The site on the bacterial enzyme N-acetylmuramoyl-L-alanine amidase, which cuts the link between sugar and peptide in the cell wall, sets a mixed chemical problem. Much of it is greasy and aromatic, so a binder must bury nonpolar side chains there. Yet lysines and a tyrosine hydroxyl lie among those surfaces, and a purely oily face would leave their polar groups without partners.

Target sequence: MRPIRKIIIHCTDSEWGNVQAIDAWHKQRGWDGIGYHFLIGNVYPEYQNIKNLHPVPEHDGLILEGRPIEKMGAHCRGHNYDSIGVALVGVKTFSKAQLYSLINLLKLLMKQFQIDVDQIYGHYEFDPLKSCPNIDVEWFKKMLNF

The target residues concerned are Phe94, Ser95, Lys96, Leu99, Tyr100 and Ile103 on one side, and Ile135, Asp136, Trp139, Phe140, Lys142, Met143 and Phe146 near the C-terminus.

The binder is an 84-residue, mainly helical miniprotein.

Starting design, the first baseline: MTLEEKKKAVFLEGAVIFLLAYGNGDKKAYMEENKGKNEAEVVAKFALKKGILTEEELKEHKAVFESEEEFLEAFQEAIDYLKQ

Predicted complex (target, then binder):
């Protein structure tokens, strides 16, 4: 097992999505499929849902498995080997359900891999040209101690 | 749920709402337009406008406390906790 030491939080930079869609998009970029280990869905799992404004409420905050956790991710250059990549489906707007799911997932992963809150990062902390995940991760991390 | 568990849940939701409100692209302009007003009320109104919070949810959260003043104080405490 690779040494998992940190969690990096992302957004997908898409207003809709699911594991299969992101897997296809990442393959089109030349990657070996979806680069995130986990995906947290919103109400638009399919293109037709957002195109036709037909939200799917039961998908909001759904935690989906992406790339197997034993494999190195493709989500943060220089930091893929020792991290878990977790992505919220969205650009700048997220739901309460997505945030609650992120909290619950991170608490579970932190316990399982003995990751301290100081090792939870937003993508922007490693790439100064990015604002991903477009939430304040320092504020977010304080919720993990509730 | 006990009353104390309900209050803790509202505190967490207040923190989540504030974080989502401040993650929105218009947050800076909205806060400037409402500078000097009660911050917890401003954030709650913004959350309603953006669909982060429904009127029904707000009513339910207020009902957990003995007064609206106590609710607003708890919501402001959640905001202040994140800002530390």
């Amino acid at each position: 097992m690779r040494p998992i030491r940190k969690i990096i939080i992302h957004c997908t930079d898409s207003e809709w999505g699911n594991v299969q869609a992101i897997d296809a998009w990442h393959k089109q970029r030349g990657w070996d499929g979806i680069g995130y280990h986990f995906l947290i869905g919103n109400v638009y799992p399919e293109y037709q849902n957002i195109k036709n404004l037909h939200p799917v409420p039961e998908h909001d905050g759904l935690i989906l498995e992406g790339r197997p956790i034993e494999k190195m991710g493709a989500h943060c250059r220089g930091h893929n080997y020792d991290s878990i990549g977790v992505a919220l489906v969205g650009v700048k707007t997220f739901s309460k359900a997505q945030l609650y799911s992120l909290i619950n997932l991170l608490k579970l992963l932190m316990k399982q891999f003995q990751i301290d809150v100081d090792q939870i990062y937003g993508h922007y902390e490693f790439d100064p040209l990015k604002s991903c995940p477009n939430i304040d991760v320092e504020w977010f991390k304080k919720m993990l101690n509730f | 749920m006990t009353l104390e568990e309900k209050k803790k849940a509202v505190f967490l939701e207040g923190a989540v709402i504030f974080l989502l409100a401040y993650g929105n692209g218009d947050k800076k302009a909205y806060m400037e337009e409402n500078k000097g007003k009660n911050e917890a009320e401003v954030v709650a109104k913004f959350a309603l406008k953006k669909g982060i919070l429904t009127e029904e949810e707000l009513k339910e959260h207020k009902a957990v406390f003995e007064s609206e003043e106590e609710f607003l104080e708890a919501f402001q405490e959640a905001i202040d906790y994140l800002k530390q």

Its first helix supplies most of the contact. Leu12, Val16, Leu19 and Leu20 cover the nonpolar surface, Phe18 lies against the target's Trp139, and Glu13 forms a salt bridge with the target's Lys96 and a hydrogen bond with its Tyr100. Glu57, on helix 4, also pairs with Lys96. At the C-terminal end, Tyr81, Leu82 and Gln84 hydrogen-bond around the target's Trp139 and Lys142. Every structure here is a computer model, and each effect on binding is a prediction computed from such modelled interfaces, not a measurement.

## Glu13 and Tyr81

The first candidate combines p.Glu13Val on helix 1 with p.Tyr81Phe on helix 5. Predicted affinity decreases sharply, and the baseline stands. In the baseline, Glu13 pairs with the target's Lys96 and hydrogen-bonds to Tyr100, while Tyr81 hydrogen-bonds to the backbone of Lys142 and lies against Lys142 and Phe146. The candidate yields no reliable binding arrangement, so its new contacts cannot be read. One plausible reason is that valine has no charge to offer Lys96, though the two changes are not separated.

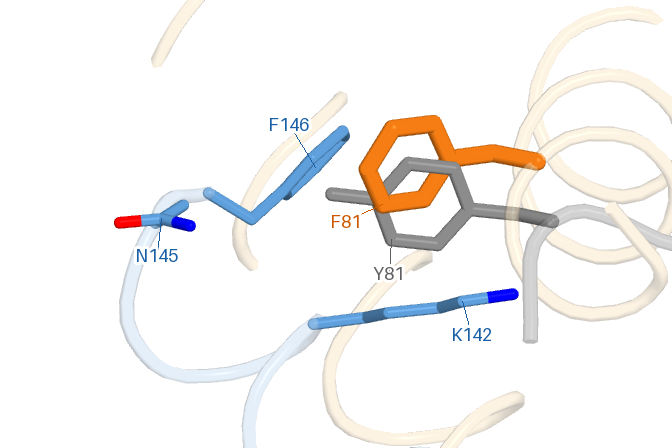
Close-up of p.Tyr81Phe, with the old side chain in gray, the new one in orange and the target's Lys142, Asn145 and Phe146 in blue. Throughout, dashed lines are the polar contacts of just the one model drawn; the text goes by what most predictions agree on, which may be fewer bonds.

## Glu13 and Ile17

Here p.Glu13Asp shortens the acid on helix 1, and p.Ile17Thr alters a residue one turn further along. The pair is expected to help, and both changes enter the baseline. Asp13 keeps the salt bridge and packing with the target's Lys96 and the hydrogen bond to Tyr100, and its backbone now hydrogen-bonds to Tyr100 as well. Residue 17 grazes Lys96 both before and after. The extra hydrogen bond may contribute, but the gain belongs to the pair.

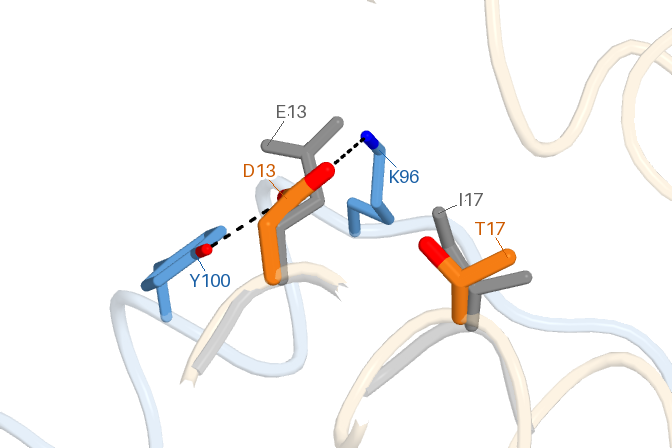
Close-up of p.Glu13Asp and p.Ile17Thr beside the target's Lys96 and Tyr100.

## Asp13, Leu19 and Leu82

This candidate restores the longer acid with p.Asp13Glu and reshapes two leucines through p.Leu19Val and p.Leu82Ile. Predicted affinity is essentially unchanged, and the baseline is kept. Glu13 holds the salt bridge to the target's Lys96 and a hydrogen bond to Tyr100, without the backbone one. Val19 exchanges contact with Ile135 for contact with Leu99, keeping Trp139, Phe140 and Met143. Ile82 still packs against Trp139 but loses its backbone hydrogen bonds to Trp139 and Lys142. The contacts do not show what offsets these losses.

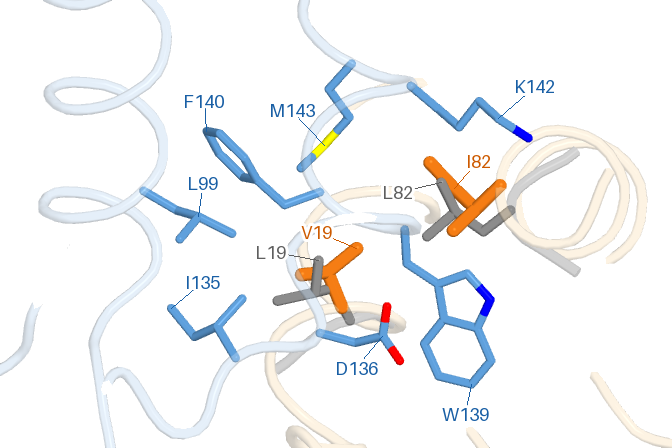
Close-up of p.Leu19Val and p.Leu82Ile among the target's Leu99, Ile135, Asp136, Trp139, Phe140, Lys142 and Met143.

## Asp13, Leu82 and Gln84

Three changes arrive together: p.Asp13Pro on helix 1, p.Leu82Tyr on helix 5 and p.Gln84Phe in the final loop. The combination is expected to hurt badly, so the baseline remains. Asp13 had held the target's Lys96 and Tyr100, while Leu82 and Gln84 had made backbone hydrogen bonds at Trp139 and Lys142. No dependable pose emerges to show what replaces them. Proline removes the acid and commonly disrupts helices, a likely but unisolated cause.

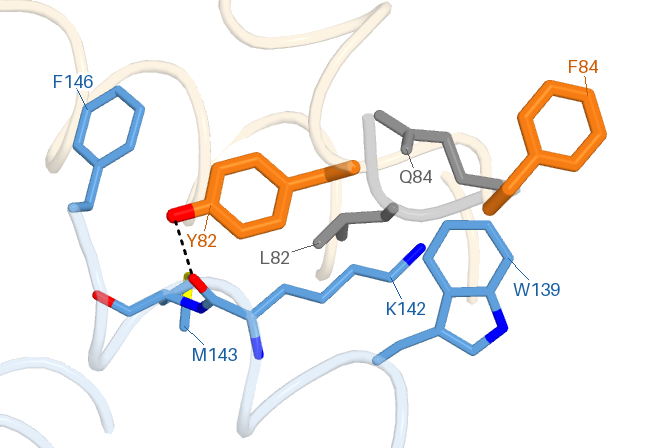
Close-up of p.Leu82Tyr and p.Gln84Phe near the target's Trp139, Lys142, Met143 and Phe146.

## Asp13 and Ala15

On helix 1, p.Asp13Glu is now joined by p.Ala15Val. Predicted affinity is much lower, and neither change is retained. Glu13 keeps its salt bridge to the target's Lys96 but loses both hydrogen bonds to Tyr100. Val15 adds contact with Phe146 to the existing one with Met143, while neighboring Leu12 loses Met143. The bulkier valine may crowd this close-packed stretch, so that one added contact does not compensate.

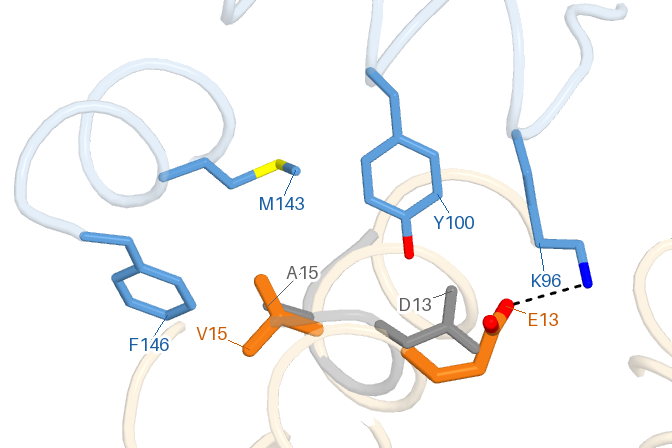
Close-up of p.Asp13Glu and p.Ala15Val with the target's Lys96, Tyr100, Met143 and Phe146.

## Leu12, Val16 and Lys83

This candidate trims helix 1 with p.Leu12Gly and p.Val16Ala, and reverses a charge on helix 5 with p.Lys83Glu. Predicted affinity falls steeply, leaving the baseline as it was. Leu12 had covered the target's Tyr100, Met143 and Phe146; Val16 had covered Lys96, Leu99, Tyr100 and Met143; Lys83 only grazed Trp139 and Lys142. The modelled complex is too uncertain to give new contacts. Lost nonpolar bulk at 12 and 16 is a reasonable explanation, but the three effects cannot be divided.

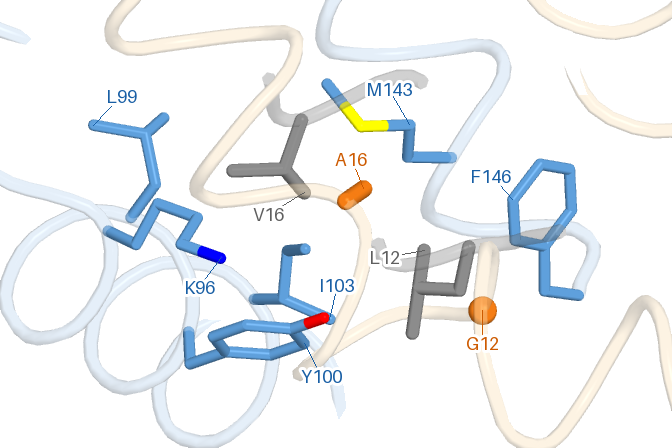
Close-up of p.Leu12Gly and p.Val16Ala, laid onto the earlier design's pose, with the target's Lys96, Leu99, Tyr100, Ile103, Met143 and Phe146.

## Leu12 and Tyr22

Two helix 1 residues differ next, through p.Leu12Tyr and p.Tyr22Gln. Together they are expected to hurt, and the baseline does not move. Tyr12 still reaches the target's Tyr100, Met143 and Phe146, and Gln22 still packs on Trp139. The losses appear nearby: Val16 and Leu19 both let go of Met143. Tyrosine's larger ring may push these neighbors aside, though the change at 22 may also matter.

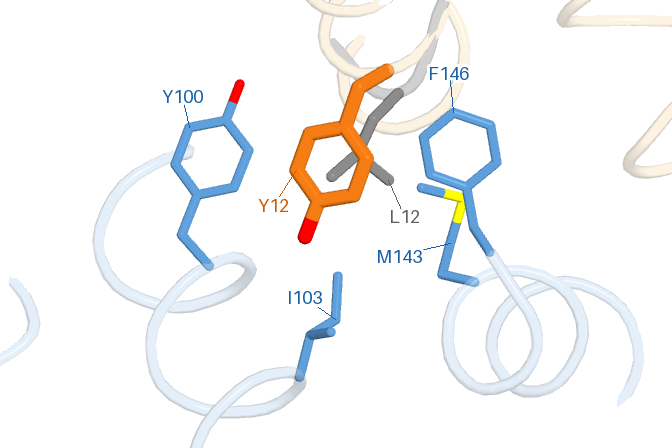
Close-up of p.Leu12Tyr beside the target's Tyr100, Ile103, Met143 and Phe146.

## Val16, Phe18 and Leu20

More polar side chains appear along helix 1 through p.Val16Thr, p.Phe18Tyr and p.Leu20Glu. Predicted affinity decreases by a large margin, and none is adopted. Thr16 loses the target's Lys96 but keeps Leu99, Tyr100 and Met143; Tyr18 still packs on Trp139. Glu20 gives up Ser95, Lys96 and Leu99, keeps Phe94, and gains Thr93 and a hydrogen bond to the backbone of Phe94. Elsewhere, Lys8, Asn24 and Ile52 gain contacts with Phe146, Asn134 and Lys96, while Leu12 and Leu19 lose Met143. A charged side chain probably suits the nonpolar patch under residue 20 poorly.

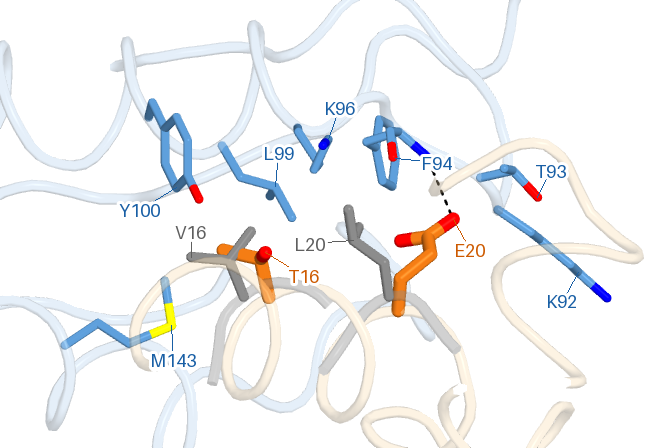
Close-up of p.Val16Thr and p.Leu20Glu among the target's Lys92, Thr93, Phe94, Lys96, Leu99, Tyr100 and Met143.

## Asp13, Phe18 and Leu82

The next set is p.Asp13Asn and p.Phe18Tyr on helix 1, with p.Leu82Asn on helix 5. It is expected to hurt severely, so the baseline carries on. Previously, Asp13 engaged the target's Lys96 and Tyr100, Phe18 packed on Trp139, and Leu82 joined Trp139 and Lys142 through backbone hydrogen bonds while packing on Trp139. The model offers no trustworthy replacement for these contacts. Asparagine at 13 lacks the negative charge that pairs with Lys96, a probable but not proven contributor.

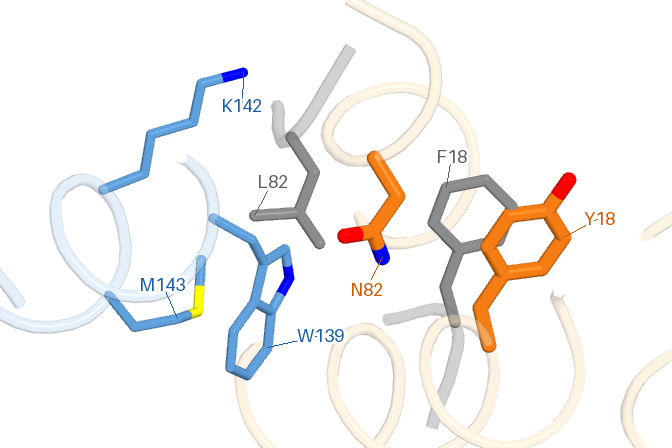
Close-up of p.Phe18Tyr and p.Leu82Asn near the target's Trp139, Lys142 and Met143.

## Asp13, Val16 and Leu20

Helix 1 now carries p.Asp13His, p.Val16Ile and p.Leu20Met. Predicted affinity is far lower, and the baseline persists. His13 hydrogen-bonds to the target's Lys96 and packs on Lys96 and Tyr100, but has neither the salt bridge nor the hydrogen bonds to Tyr100. Ile16 drops Leu99, Met20 drops Phe94 and Ser95, and Leu19 drops Met143. A new backbone hydrogen bond from Ile52 to Lys96 does not make up the difference. Loss of the acid's charge is one likely factor among three changes.

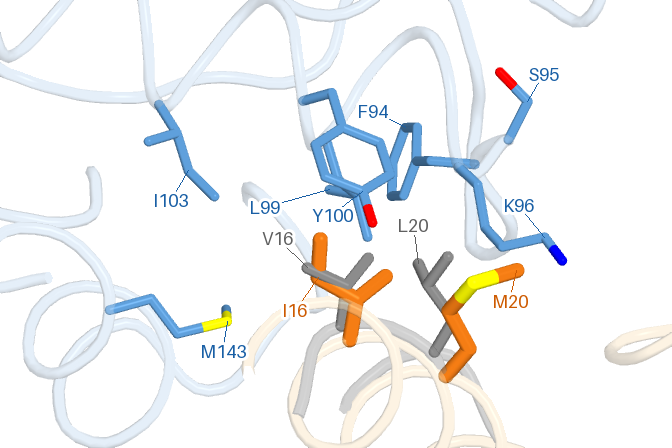
Close-up of p.Val16Ile and p.Leu20Met with the target's Phe94, Ser95, Lys96, Leu99, Tyr100, Ile103 and Met143.

## Leu12 and Asp13

Two adjacent residues differ through p.Leu12Val and p.Asp13Asn. The candidate is expected to hurt greatly, and both changes are dropped. Val12 touches only the target's Phe146, no longer Tyr100 or Met143. Asn13 retains a hydrogen bond to Tyr100 but nothing with Lys96, while Leu19 loses Met143. Ile52 again gains a backbone hydrogen bond to Lys96. Less nonpolar bulk and a missing charge both fit the result, without showing which matters more.

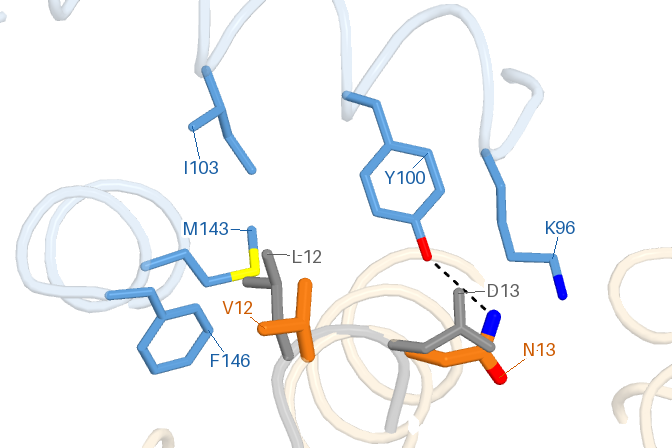
Close-up of p.Leu12Val and p.Asp13Asn beside the target's Lys96, Tyr100, Ile103, Met143 and Phe146.

## Gly14, Val16 and Phe18

This candidate brings p.Gly14Leu, p.Val16Leu and p.Phe18Ala, all on helix 1. Predicted affinity increases, and all three changes join the baseline. Leu16 keeps every contact of Val16, with the target's Lys96, Leu99, Tyr100 and Met143, and adds Ile103. Ala18 only skims Trp139, where Phe18 had packed, and residue 14 has no lasting target contact in either form. Tyr81 gains Met143 as Leu19 loses it. Leucine's greater nonpolar reach at 16 is the clearest candidate reason, but the changes are not tested apart.

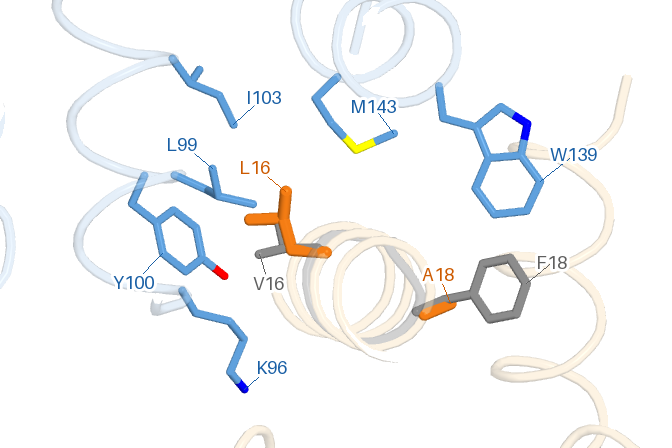
Close-up of p.Val16Leu and p.Phe18Ala with the target's Lys96, Leu99, Tyr100, Ile103, Trp139 and Met143.

## Phe11, Ala18 and Leu82

Larger and smaller side chains mix in p.Phe11Ile, p.Ala18Arg and p.Leu82Trp. Predicted affinity drops heavily, so the baseline holds. Ile11 still meets the target's Phe146, and Arg18 packs on Trp139. Trp82 spreads over Trp139, Lys142, Met143 and Phe146, yet keeps only the backbone hydrogen bond to Lys142. Ala15 and Leu19 gain contacts with Trp139 and Asp136, but Tyr22 loses Trp139 and Tyr81 loses its packing and hydrogen bond at Lys142. The bulky tryptophan may displace these neighbors, a reminder that more contact is not always better.

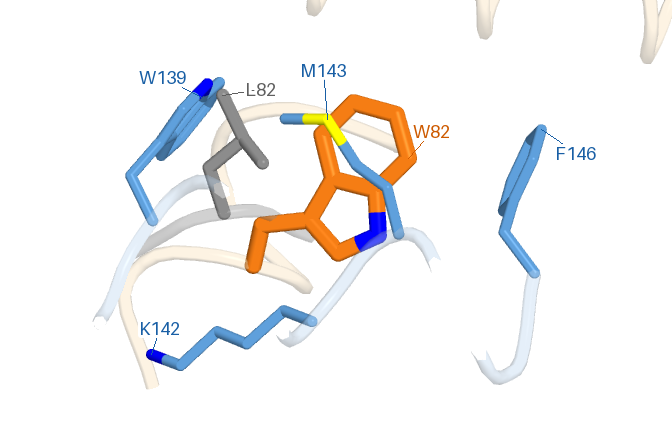
Close-up of p.Leu82Trp, with the old binder laid onto the new pose, near the target's Trp139, Lys142, Met143 and Phe146.

## Leu12, Leu82 and Gln84

Here p.Leu12Asp places an acid on helix 1, while p.Leu82Ile and p.Gln84Leu alter the C-terminal end. The trio is expected to hurt strongly and is not carried forward. Asp12 keeps the target's Met143 but loses Tyr100 and Phe146. Ile82 packs on Trp139 and Met143 without the former backbone hydrogen bonds, whereas Leu84 keeps its own to Lys142. Phe11 and Tyr81 lose Phe146 and Met143, respectively. Burying a charge among nonpolar residues at 12 is a likely cost.

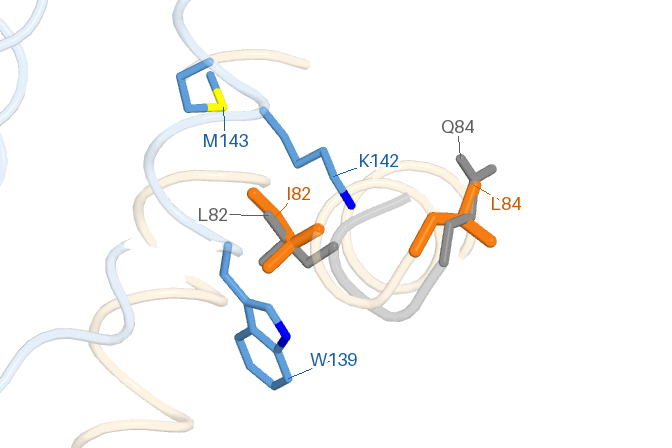
Close-up of p.Leu82Ile and p.Gln84Leu around the target's Trp139, Lys142 and Met143.

## Ala15, Lys27 and Ala74

The candidate joins p.Ala15Gly on helix 1 to p.Lys27Phe on helix 2 and p.Ala74Phe on helix 5. It is expected to help, and the baseline takes on all three. Gly15 now just brushes the target's Met143, while Phe11 and Leu82 both gain contact with that residue. Positions 27 and 74 have no steady target contact before or after. The smaller glycine may let neighbors approach Met143, but the contacts cannot say what the two phenylalanines contribute.

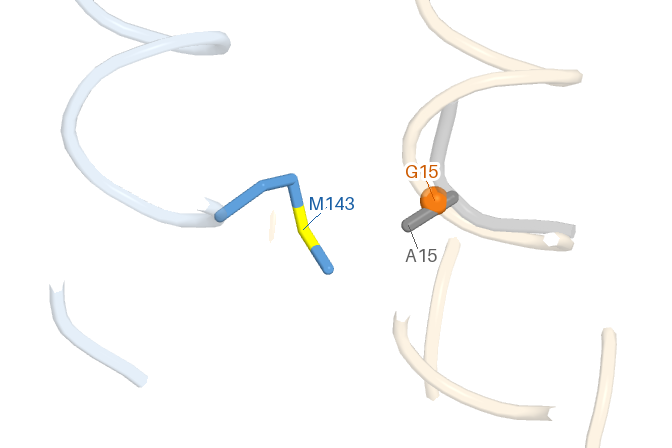
Close-up of p.Ala15Gly beside the target's Met143.

## Asp13, Leu82 and Lys83

Next come p.Asp13Val on helix 1 and p.Leu82Gln with p.Lys83Ile on helix 5. Predicted affinity is drastically lower, and the baseline is unaltered. Asp13 had paired with the target's Lys96 and hydrogen-bonded to Tyr100; Leu82 had packed on Trp139 and Met143 and made backbone hydrogen bonds to Trp139 and Lys142; Lys83 had packed on Trp139. No convincing pose survives to reveal the new contacts. Valine cannot replace the acid's charge, although the other changes may share the cost.

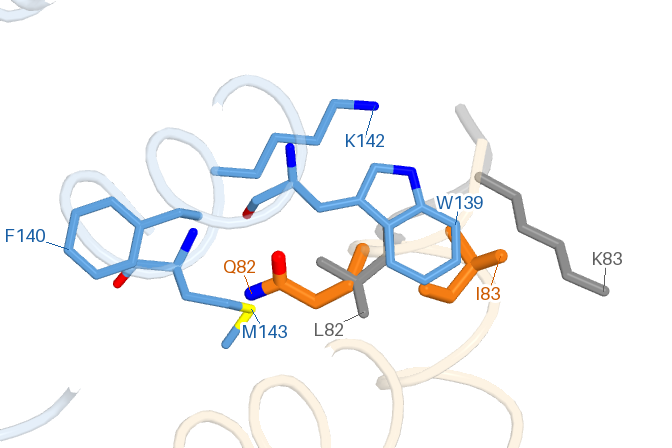
Close-up of p.Leu82Gln and p.Lys83Ile, laid onto the earlier design's pose, near the target's Trp139, Phe140, Lys142 and Met143.

## Tyr81 and Gln84

At the C-terminal end, p.Tyr81Leu is paired with p.Gln84Arg. Predicted affinity stays level, and the baseline is retained. Leu81 makes only marginal contact with the target's Lys142, Met143 and Phe146, and lacks tyrosine's hydrogen bond to the Lys142 backbone. Arg84 also loses its backbone hydrogen bond to Lys142. Ile52 gains one to Lys96, but whether that balances the losses is unclear.

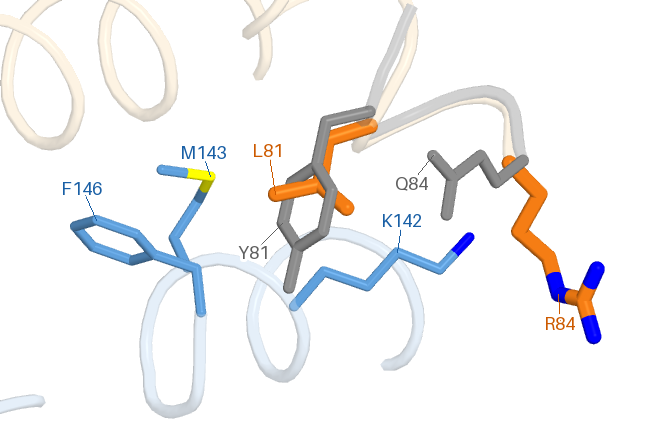
Close-up of p.Tyr81Leu and p.Gln84Arg with the target's Lys142, Met143 and Phe146.

## Glu57 and Gln84

The last candidate pairs p.Glu57Gln on helix 4 with p.Gln84Val in the final loop. It makes no appreciable difference to predicted affinity, and the baseline stays. Gln57 replaces a salt bridge to the target's Lys96 with a hydrogen bond, and Val84 keeps its backbone hydrogen bond to Lys142. Thr17 and the backbone of Ile52 each gain a hydrogen bond to Lys96. These added polar contacts may offset the lost charge pairing.

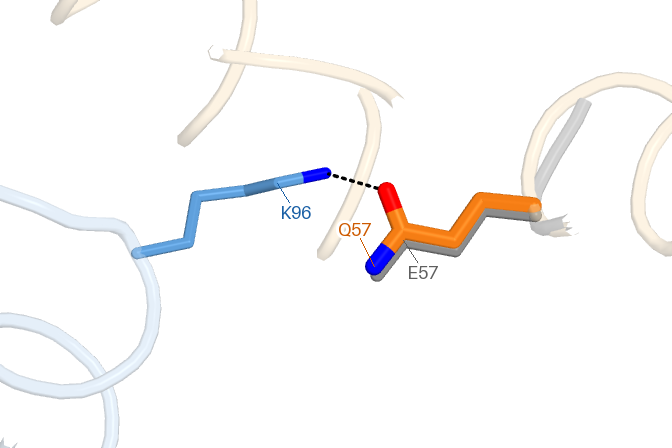
Close-up of p.Glu57Gln beside the target's Lys96.

## The final design

The best design overall is the baseline formed when p.Ala15Gly, p.Lys27Phe and p.Ala74Phe were added. It also carries p.Glu13Asp, p.Gly14Leu, p.Val16Leu, p.Ile17Thr and p.Phe18Ala, and its predicted affinity is far higher than that of the starting design.

Final design: MTLEEKKKAVFLDLGLTALLAYGNGDFKAYMEENKGKNEAEVVAKFALKKGILTEEELKEHKAVFESEEEFLEFFQEAIDYLKQ

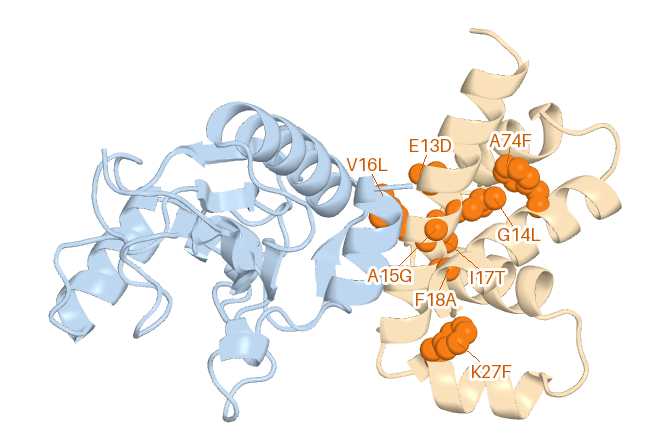
The whole final complex, with the target in pale blue, the binder in pale orange and the side chains that differ from the start shown as orange spheres.

## What this target wants from a binder

The predictions favor a first helix that is nonpolar with one well-placed acid. Position 13 should carry aspartate or glutamate, facing the target's Lys96 and Tyr100. Every candidate with valine, proline, asparagine or histidine there fares much worse, though always alongside other changes.

Leucine is the favored choice at 12, against the target's Tyr100, Met143 and Phe146; glycine, valine, tyrosine and aspartate all appear in weaker candidates. Leucine also looks best at 16, where it reaches Ile103, while alanine, threonine and isoleucine accompany large losses. At 20, leucine covers Phe94 through Leu99 better than glutamate or methionine. Position 15 seems to call for a small residue: glycine appears in an improved design, valine in a much poorer one. Alanine at 18 is compatible with improvement, so heavy packing on Trp139 from that position is not essential.

At the C-terminal end, leucine at 82 combines packing on Trp139 and Met143 with backbone hydrogen bonds to Trp139 and Lys142. Isoleucine gives a mixed record there, and larger or polar replacements occur only in much weaker candidates. Positions 81, 84 and 57 tolerate some substitutions, but not demonstrably all. The main things to avoid are losing the acid at 13, placing charge in the nonpolar surface at 12 or 20, and adding bulk that displaces neighbors. Because most changes were made together, these remain computed preferences, not proven rules for single residues.